Designing a minibinder against an LVIVD repeat-containing protein

The target, an LVIVD repeat-containing protein from Bacteroidota (possibly a single domain of it): MMRSVHLVLSLLSLSLSACIETREDLPDEAIGLAPIYAVEDWQDIDIDGPQEIAQLGKLYYKAPFLFATERARGIHVFDNSDPTAPQPLAFLKIAGNSDLAIKGNVLYANNVSDLVAIDIRTFDSIRVLDREVEAFAVEGARFPEGYEGYFECVDEEMGVVVGWYETTLQQPKCWR

The starting binder, 63 residues long: MTLSDADFDPNDVQVSGDMTQISAELSEAPDPDHFYLTVQMIVPDGDGTEEQRVRLLAKKPPR

The predicted pose of the binder on its target:
């Protein structure tokens, strides 16, 4: 017990240092998650030319195509006819997207709270075949679900959070 | 090591559809702002299967 008194006093001094030291948020920068806010036209789905993969979510193979989700933003489409040289074809802009499934020539994807069905017989233009409004609950409104680490604090004045993306955070103030 | 390099584990890449992942690995790309993700996978080929190696170019997270 004699070490307890000196250790307690040292721990009080070290607890200020340990709070600083154990708060790994001392760095000015950290890799973490930043929120994606719903825009007024978030139900609008579009097709763009190929884009770079940045926040890969899931790979999905359906010959001759390879699909890759870009977390909370949409789906990259590759022509995989030659698997040694997959060719970027397009990017399906789908706000809040995290998953897809394909049956026949129809791609099903989440769009925030909605389920959309997209005709994939061509990638020259977007053709939405059906939409089920509010098919899903929207998770992660204030913090990223299933994540431990730094994240950008949600600014509720910016809108409803529809997803999270990985980025370098400057002086992060939120963590879990 | 950078937090971005340490935080991307190629073995955590989710796969689905008509594929089974055998392995995934990262490698350097010529542009230092990018990297390759290479996925070895088994896909259907007629009545059987075939191994494919697909290499994708991805952008590193911003610093």

The site combines target strand residues, including Leu59, Tyr61, Leu66 and Phe78, with loop residues such as Glu52, Ile53, Leu56 and Pro86. The binder meets it with a long loop and its second and third strands. All structures and binding effects here are model predictions, and experiments might show otherwise. Each variant is compared with the parent sequence, the best design up to that point.

Q: Is Ala58 to Gln, in the binder's third strand, a predicted gain-of-affinity replacement?

A: Yes, predicted affinity improves. Alanine rests against target Ile53. The longer glutamine keeps that contact and also reaches target Leu56, so it plausibly covers more of this nonpolar patch. The variant becomes the parent sequence.

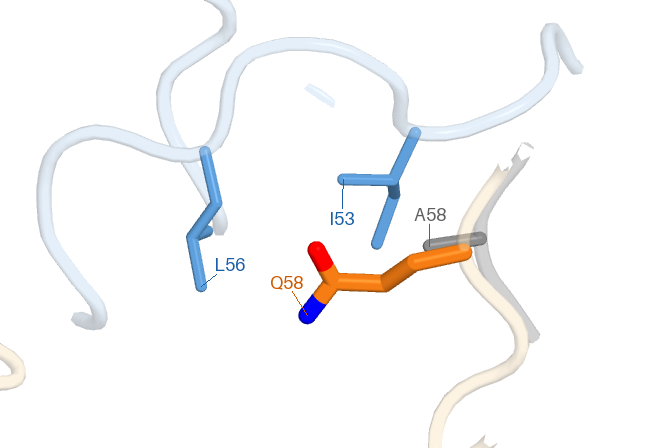
Binder Ala58 to Gln beside target Ile53 and Leu56, with the old side chain gray, the new one orange and target residues blue. The close-ups each come from a single predicted structure, whose polar contacts are dashed; a bond that most other predictions lack is treated as absent in the text.

Q: Gain, loss or no change from Phe8 to Val, Gln52 to Phe and Gln58 to Tyr together?

A: A large predicted loss, with no reliable placement of the binder. In the parent, loop residue Phe8 grazes target Leu56. On the third strand, Gln52 hydrogen-bonds to target Asn80, and Gln58 lies against target Ile53 and Leu56. Phenylalanine cannot make that hydrogen bond, but the blame cannot be assigned to one replacement.

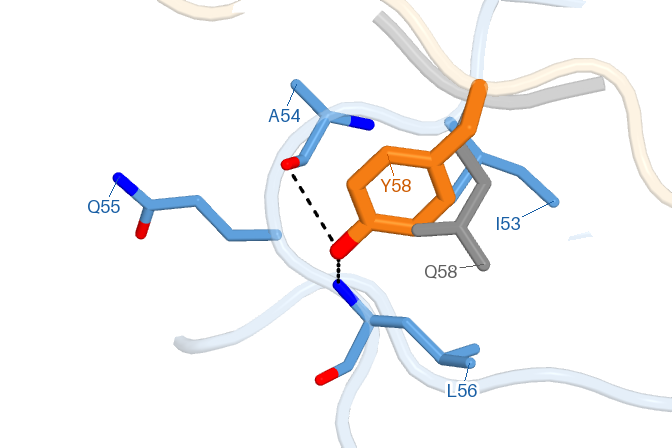
Binder Gln58 to Tyr, with target Ile53, Ala54, Gln55 and Leu56.

Q: Could Leu56 to Met, in the third strand, give the binder a tighter hold?

A: No, the modelled hold is far looser, and the binder's position becomes uncertain. Leucine nestles among target Ile53, Leu66 and Phe78. Methionine is also nonpolar but longer and unbranched, which suggests that this pocket is selective about shape.

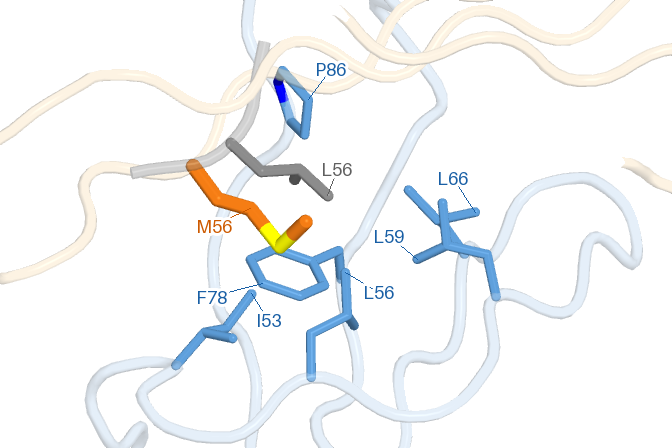
Binder Leu56 to Met, laid onto the parent's pose, with target Ile53, Leu66 and Phe78.

Q: Is the variant with Val15 to Tyr and His34 to Asn worth synthesizing for tighter binding?

A: No, it is predicted to bind far worse, and no dependable complex emerges. Loop residue Val15 only brushes target Leu59, while His34, on the second strand, lies against target Glu52 and hydrogen-bonds to it. Crowding by tyrosine or the shorter reach of asparagine could be responsible.

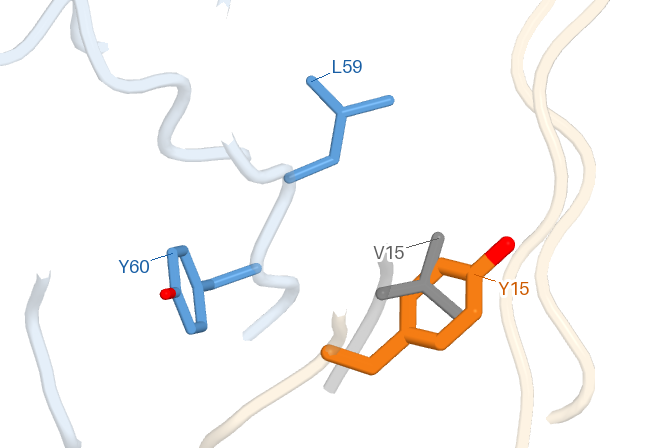
Binder Val15 to Tyr, with target Leu59 and Tyr60.

Q: Any binding benefit from Val43 to Ile, Arg55 to Val and Lys59 to Arg?

A: None. The combination is a large predicted liability and leaves the binder without a trustworthy position. These strand residues had different roles: Val43 touches target Tyr61, Arg55 skims target Pro86, and Lys59 pairs its backbone with target Ile53. Their individual effects cannot be separated.

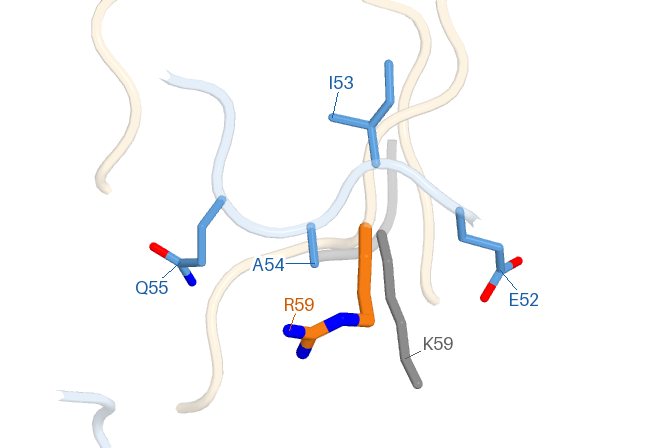
Binder Lys59 to Arg, laid onto the parent's pose, with target Glu52, Ile53 and Ala54.

Q: Does Ser16 to Thr, in the binder's long loop, raise predicted affinity?

A: No, it falls sharply. Like serine, threonine makes backbone hydrogen bonds with target Leu59 and Tyr61 and touches target Tyr60. It even adds a hydrogen bond to that leucine's backbone, so the contacts do not explain the loss.

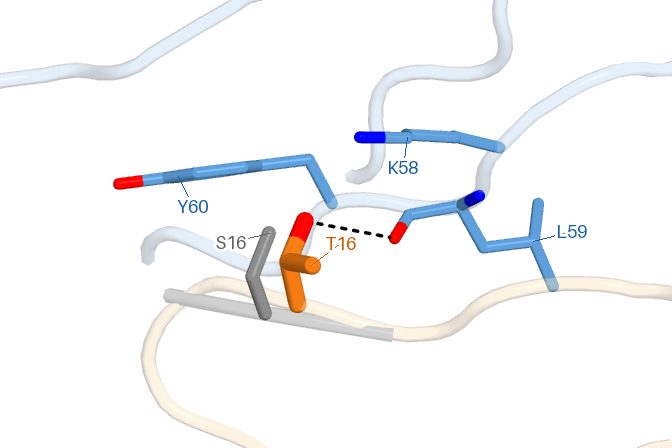
Binder Ser16 to Thr, with target Lys58, Leu59 and Tyr60.

Q: Gain, loss or no change from His34 to Gln with Leu57 to Glu?

A: A large computed loss, with the docking left uncertain. Histidine's pairing with target Glu52 is again disturbed, and third-strand Leu57, which just grazes target Ile53, gives way to an acid. Both variants lacking His34 fare badly, hinting that it matters, though neither changes it alone.

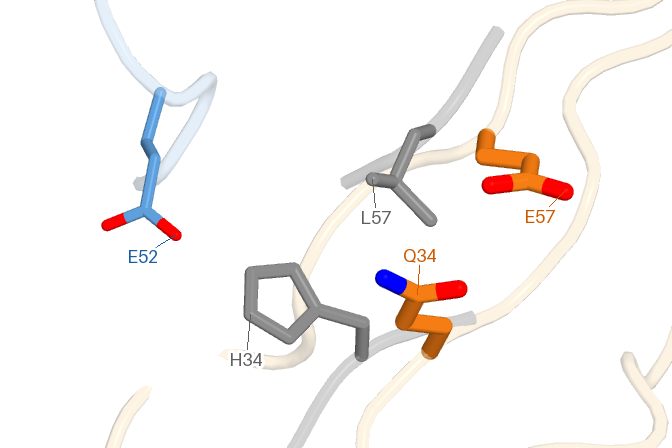
Binder His34 to Gln and Leu57 to Glu, with target Glu52.

Q: Could Met19 to Ala, Val54 to Phe and Pro61 to Arg tighten the hold?

A: Yes, the modelled hold is tighter. In the long loop, Ala19 still touches target Tyr61. On the third strand, valine reached only target Pro86, whereas Phe54 also meets target Leu59 and Leu66. Just beyond that strand, proline had no lasting contact, but Arg61 forms a salt bridge with target Glu166.

Fuller nonpolar packing and charge pairing could both help, even as binder residues 13, 14 and 16 lose some contact. All three replacements enter the parent sequence.

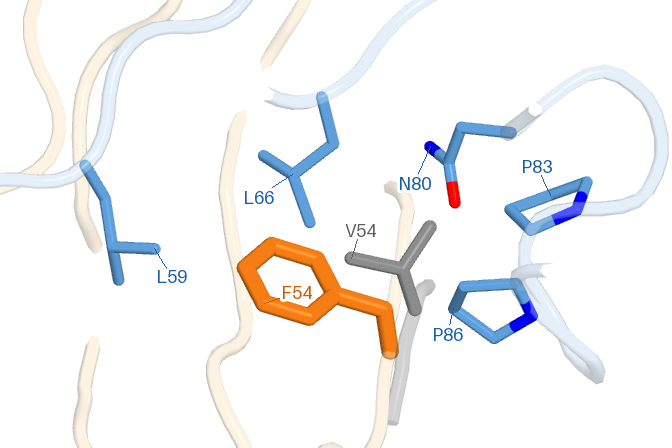
Binder Val54 to Phe, with target Leu59, Leu66 and Pro86.

Q: If tighter binding is the goal, is Ser16 to Trp with Ala19 to Val and Arg63 to Leu worth making?

A: No, it is expected to bind far worse. Trp16 keeps the backbone pairing and leans on target Lys58 and Tyr60, and Val19 still meets target Tyr61. However, the binder's last residue loses its backbone hydrogen bond to target Thr168, and binder Asp18 loses its links to target Tyr61 and Lys62. The bulkier loop may sit less well.

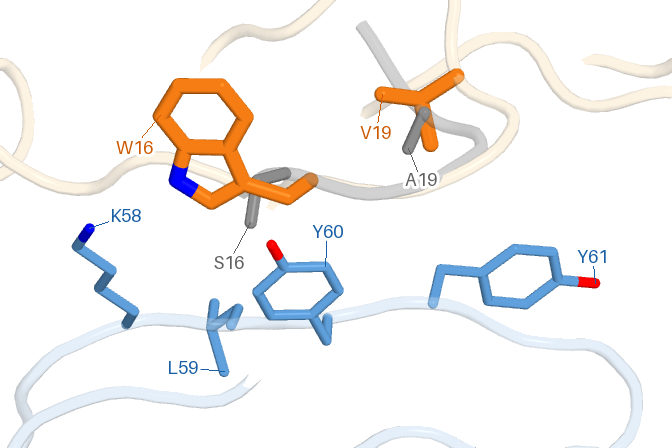
Binder Ser16 to Trp and Ala19 to Val, with target Lys58, Leu59, Tyr60 and Tyr61.

Q: Any binding benefit from Arg53 to Glu, in the third strand?

A: No predicted benefit and no harm, so the parent stays. Arginine skims target Pro83 and Thr84, and glutamate skims only the proline. Neighboring contacts shuffle, but this position is probably too peripheral for its charge to matter.

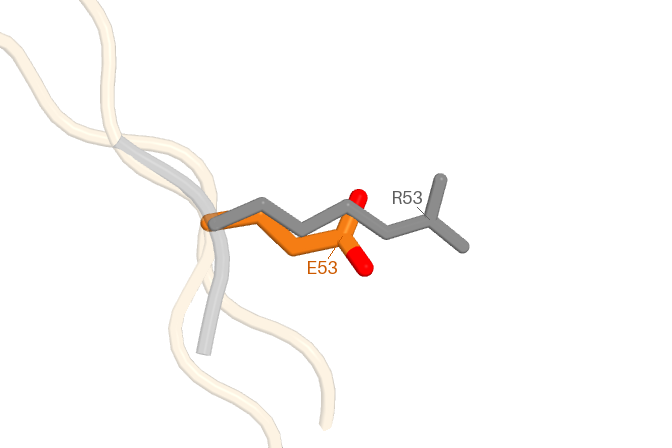
Binder Arg53 to Glu, with no target residue close enough to draw.

Q: Do Phe8 to Asn, Leu56 to Val and Lys59 to Arg make a gain-of-affinity combination?

A: No, predicted affinity drops steeply and the binder shifts. Asn8 gives up the contact with target Leu56. The shorter Val56 keeps target Ile53 and Phe78 but no longer reaches Leu66. Arg59 gains a salt bridge to target Glu52, which does not rescue the variant. Weaker nonpolar packing is a plausible cause.

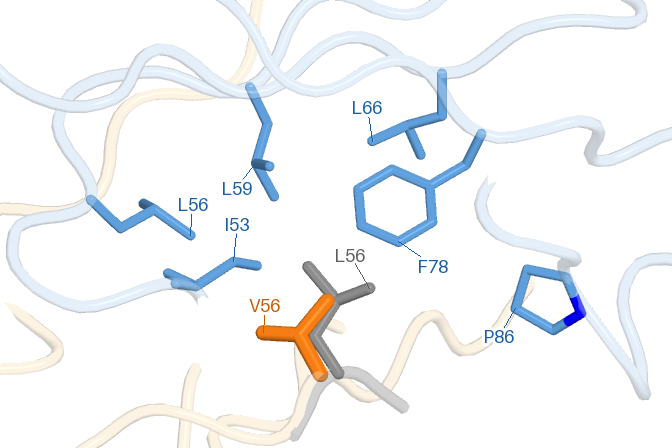
Binder Leu56 to Val, with target Ile53, Leu66 and Phe78.

Q: Gain, loss or no change from the loop replacements Asp7 to Thr and Gln14 to Glu?

A: A predicted gain. Aspartate had no stable contact and, in the starting design, lay near the like charge of target Glu166. Neutral Thr7 settles against target Gln55 and Glu166 and hydrogen-bonds to target Arg71 and the backbone of Ala54. Glu14 loses glutamine's backbone pairing with target Leu59. Threonine thus looks the likelier contributor, though it is not tested alone. Both join the parent sequence.

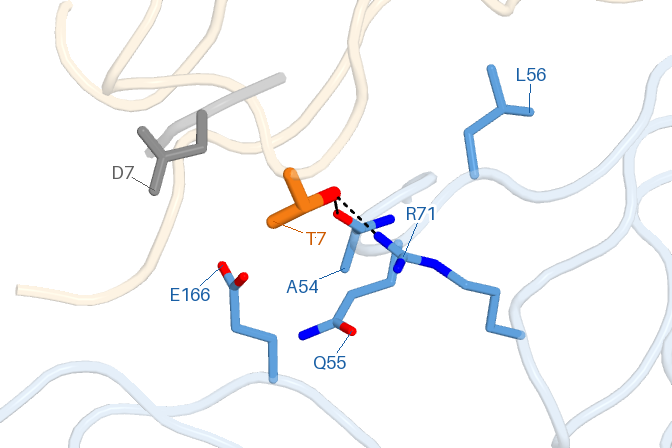
Binder Asp7 to Thr, with the old binder laid onto the new pose, near target Ala54, Gln55, Arg71 and Glu166.

Q: Could Met41 to Ile, in the second strand, strengthen the binder's grip?

A: No, the modelled grip stays similar, and methionine is kept. Both side chains rest on target Tyr61, whose ring seems to accept either nonpolar shape here.

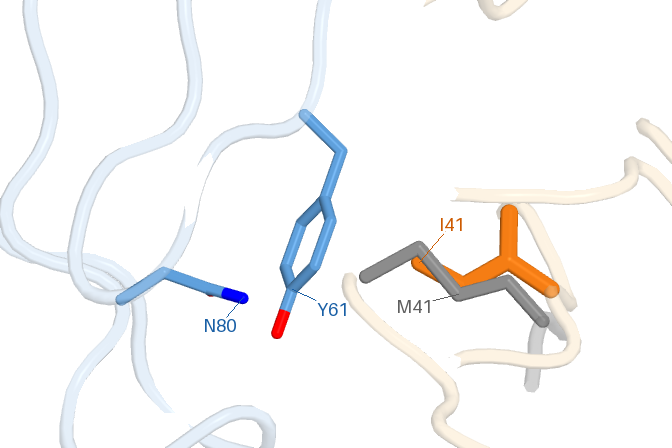
Binder Met41 to Ile, with target Tyr61 and Asn80.

Q: Is Glu14 to Asp with Gln52 to Asn and Phe54 to Tyr worth synthesizing for tighter binding?

A: No, it is predicted to bind far worse. Asp14 restores backbone pairing with target Leu59. The shorter Asn52 loses the hydrogen bond to target Asn80, which Tyr54 takes up, while binder Thr7 loses some contacts. A hydroxyl may sit poorly beside this largely nonpolar patch, but the cause is unresolved.

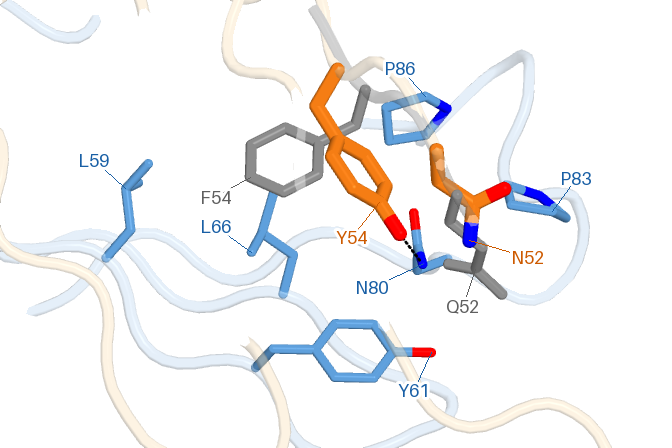
Binder Phe54 to Tyr and Gln52 to Asn, with target Leu66, Asn80, Pro83 and Pro86.

Q: Any binding benefit from Phe8 to Val by itself?

A: Neither benefit nor harm is predicted, and phenylalanine stays. Valine only grazes target Leu56, but binder Gln58 regains contact there, perhaps compensating. This suggests that the earlier loss involving Val8 owed more to Phe52 or Tyr58, although the parent has since changed.

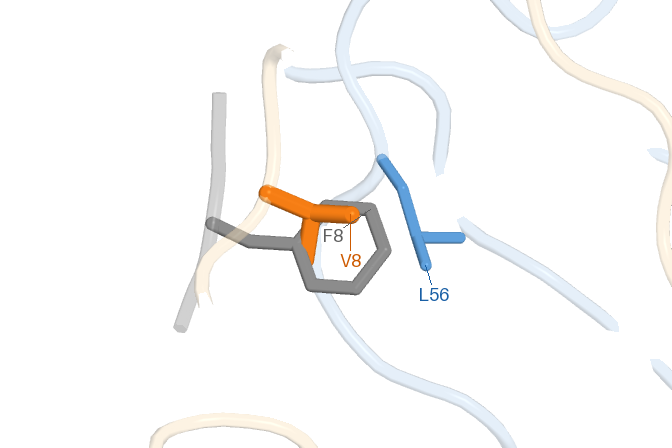
Binder Phe8 to Val, with target Leu56.

Q: Is Lys59 to Leu, in the third strand, a gain-of-affinity replacement?

A: No, it greatly reduces predicted affinity. Leucine keeps the backbone bond to target Ile53 and the contact with Ala54, and also touches target Glu52. Elsewhere, binder Thr7 loses hydrogen bonds to target Ala54 and Arg71, which may contribute. Charge alone is a doubtful explanation, since the variants containing Arg59 also fare badly.

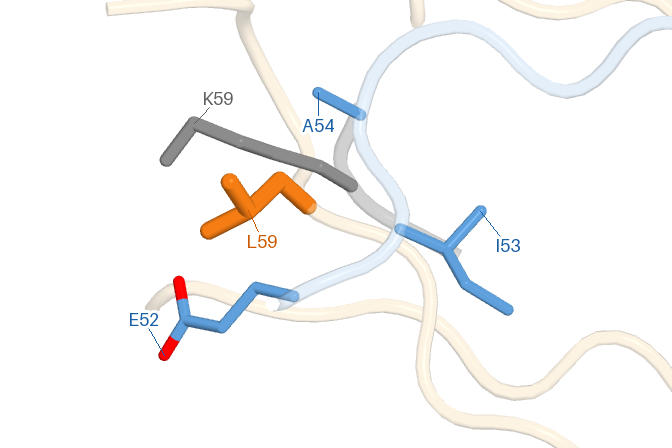
Binder Lys59 to Leu, with target Glu52, Ile53 and Ala54.

Q: Gain, loss or no change from Gly17 to Val, Gln52 to Lys and Pro62 to Ser?

A: A large predicted loss, with no credible binding arrangement. In the parent's loops, Gly17 skims target Tyr60 and Tyr61, and the backbone of Pro62 bonds to target Thr168. Gln52 bonds to target Asn80. Replacing glycine and proline could reshape the loops, but any of these changes might be responsible.

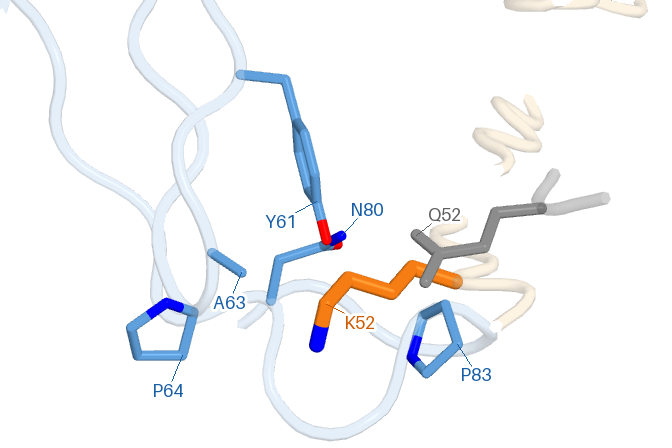
Binder Gln52 to Lys, laid onto the parent's pose, with target Tyr61, Asn80 and Pro83.

Q: Could Ala19 to Tyr, in the long loop, give a tighter hold?

A: No, the modelled hold is far looser, and the binder cannot be placed reliably. Alanine sits against target Tyr61, as the flexible methionine did originally. There may be no room for a rigid ring.

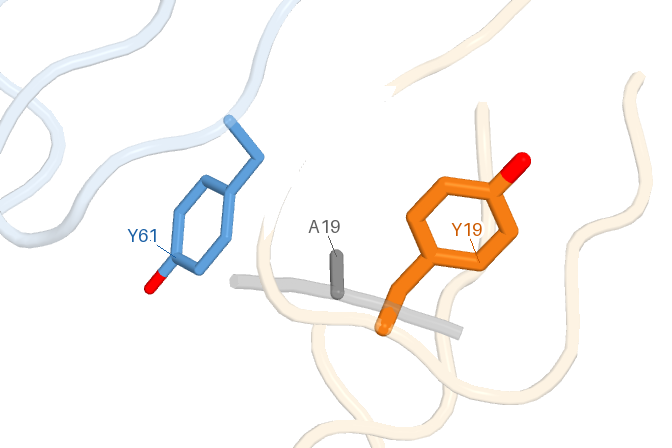
Binder Ala19 to Tyr, with target Tyr61.

The best design carries Asp7 to Thr, Gln14 to Glu, Met19 to Ala, Val54 to Phe, Ala58 to Gln and Pro61 to Arg. It is predicted to bind far better than the starting design, with a confidently modelled interface.

Its sequence: MTLSDATFDPNDVEVSGDATQISAELSEAPDPDHFYLTVQMIVPDGDGTEEQRFRLLQKKRPR

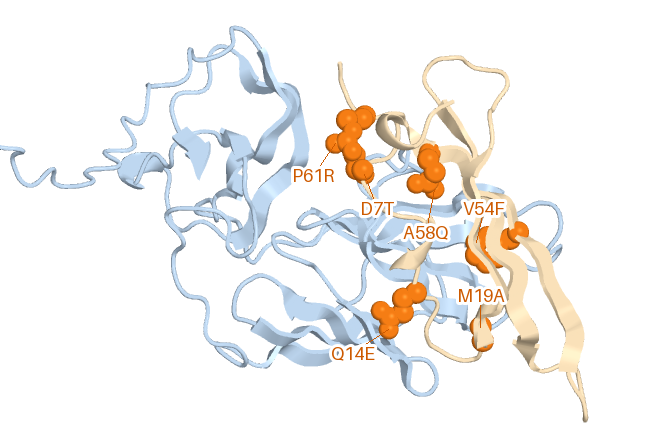
The final complex, with the target pale blue, the binder pale orange and side chains that differ from the start as orange spheres.

The predictions favor a well-fitted nonpolar center, with binder Leu56 among target Ile53, Leu66 and Phe78, and binder Gln58 against target Ile53. They also favor backbone pairing from binder Ser16 and Asp18 to the target strand bearing Tyr61, and from binder Lys59 to target Ile53. Small or aliphatic side chains at binder positions 19, 41 and 43 suit the target's Tyr61 ring.

With support only from combined replacements, they favor binder Phe54 beside target Leu66 and Pro86, and a set of polar partners: binder Thr7 for target Arg71, binder Arg61 for target Glu166, binder His34 for target Glu52, and binder Gln52 for target Asn80.

Binder positions 8, 41 and 53 tolerate the single replacements tried. The clearest choices to avoid, each a large predicted loss on its own, are threonine at binder position 16, tyrosine at 19, methionine at 56 and leucine at 59.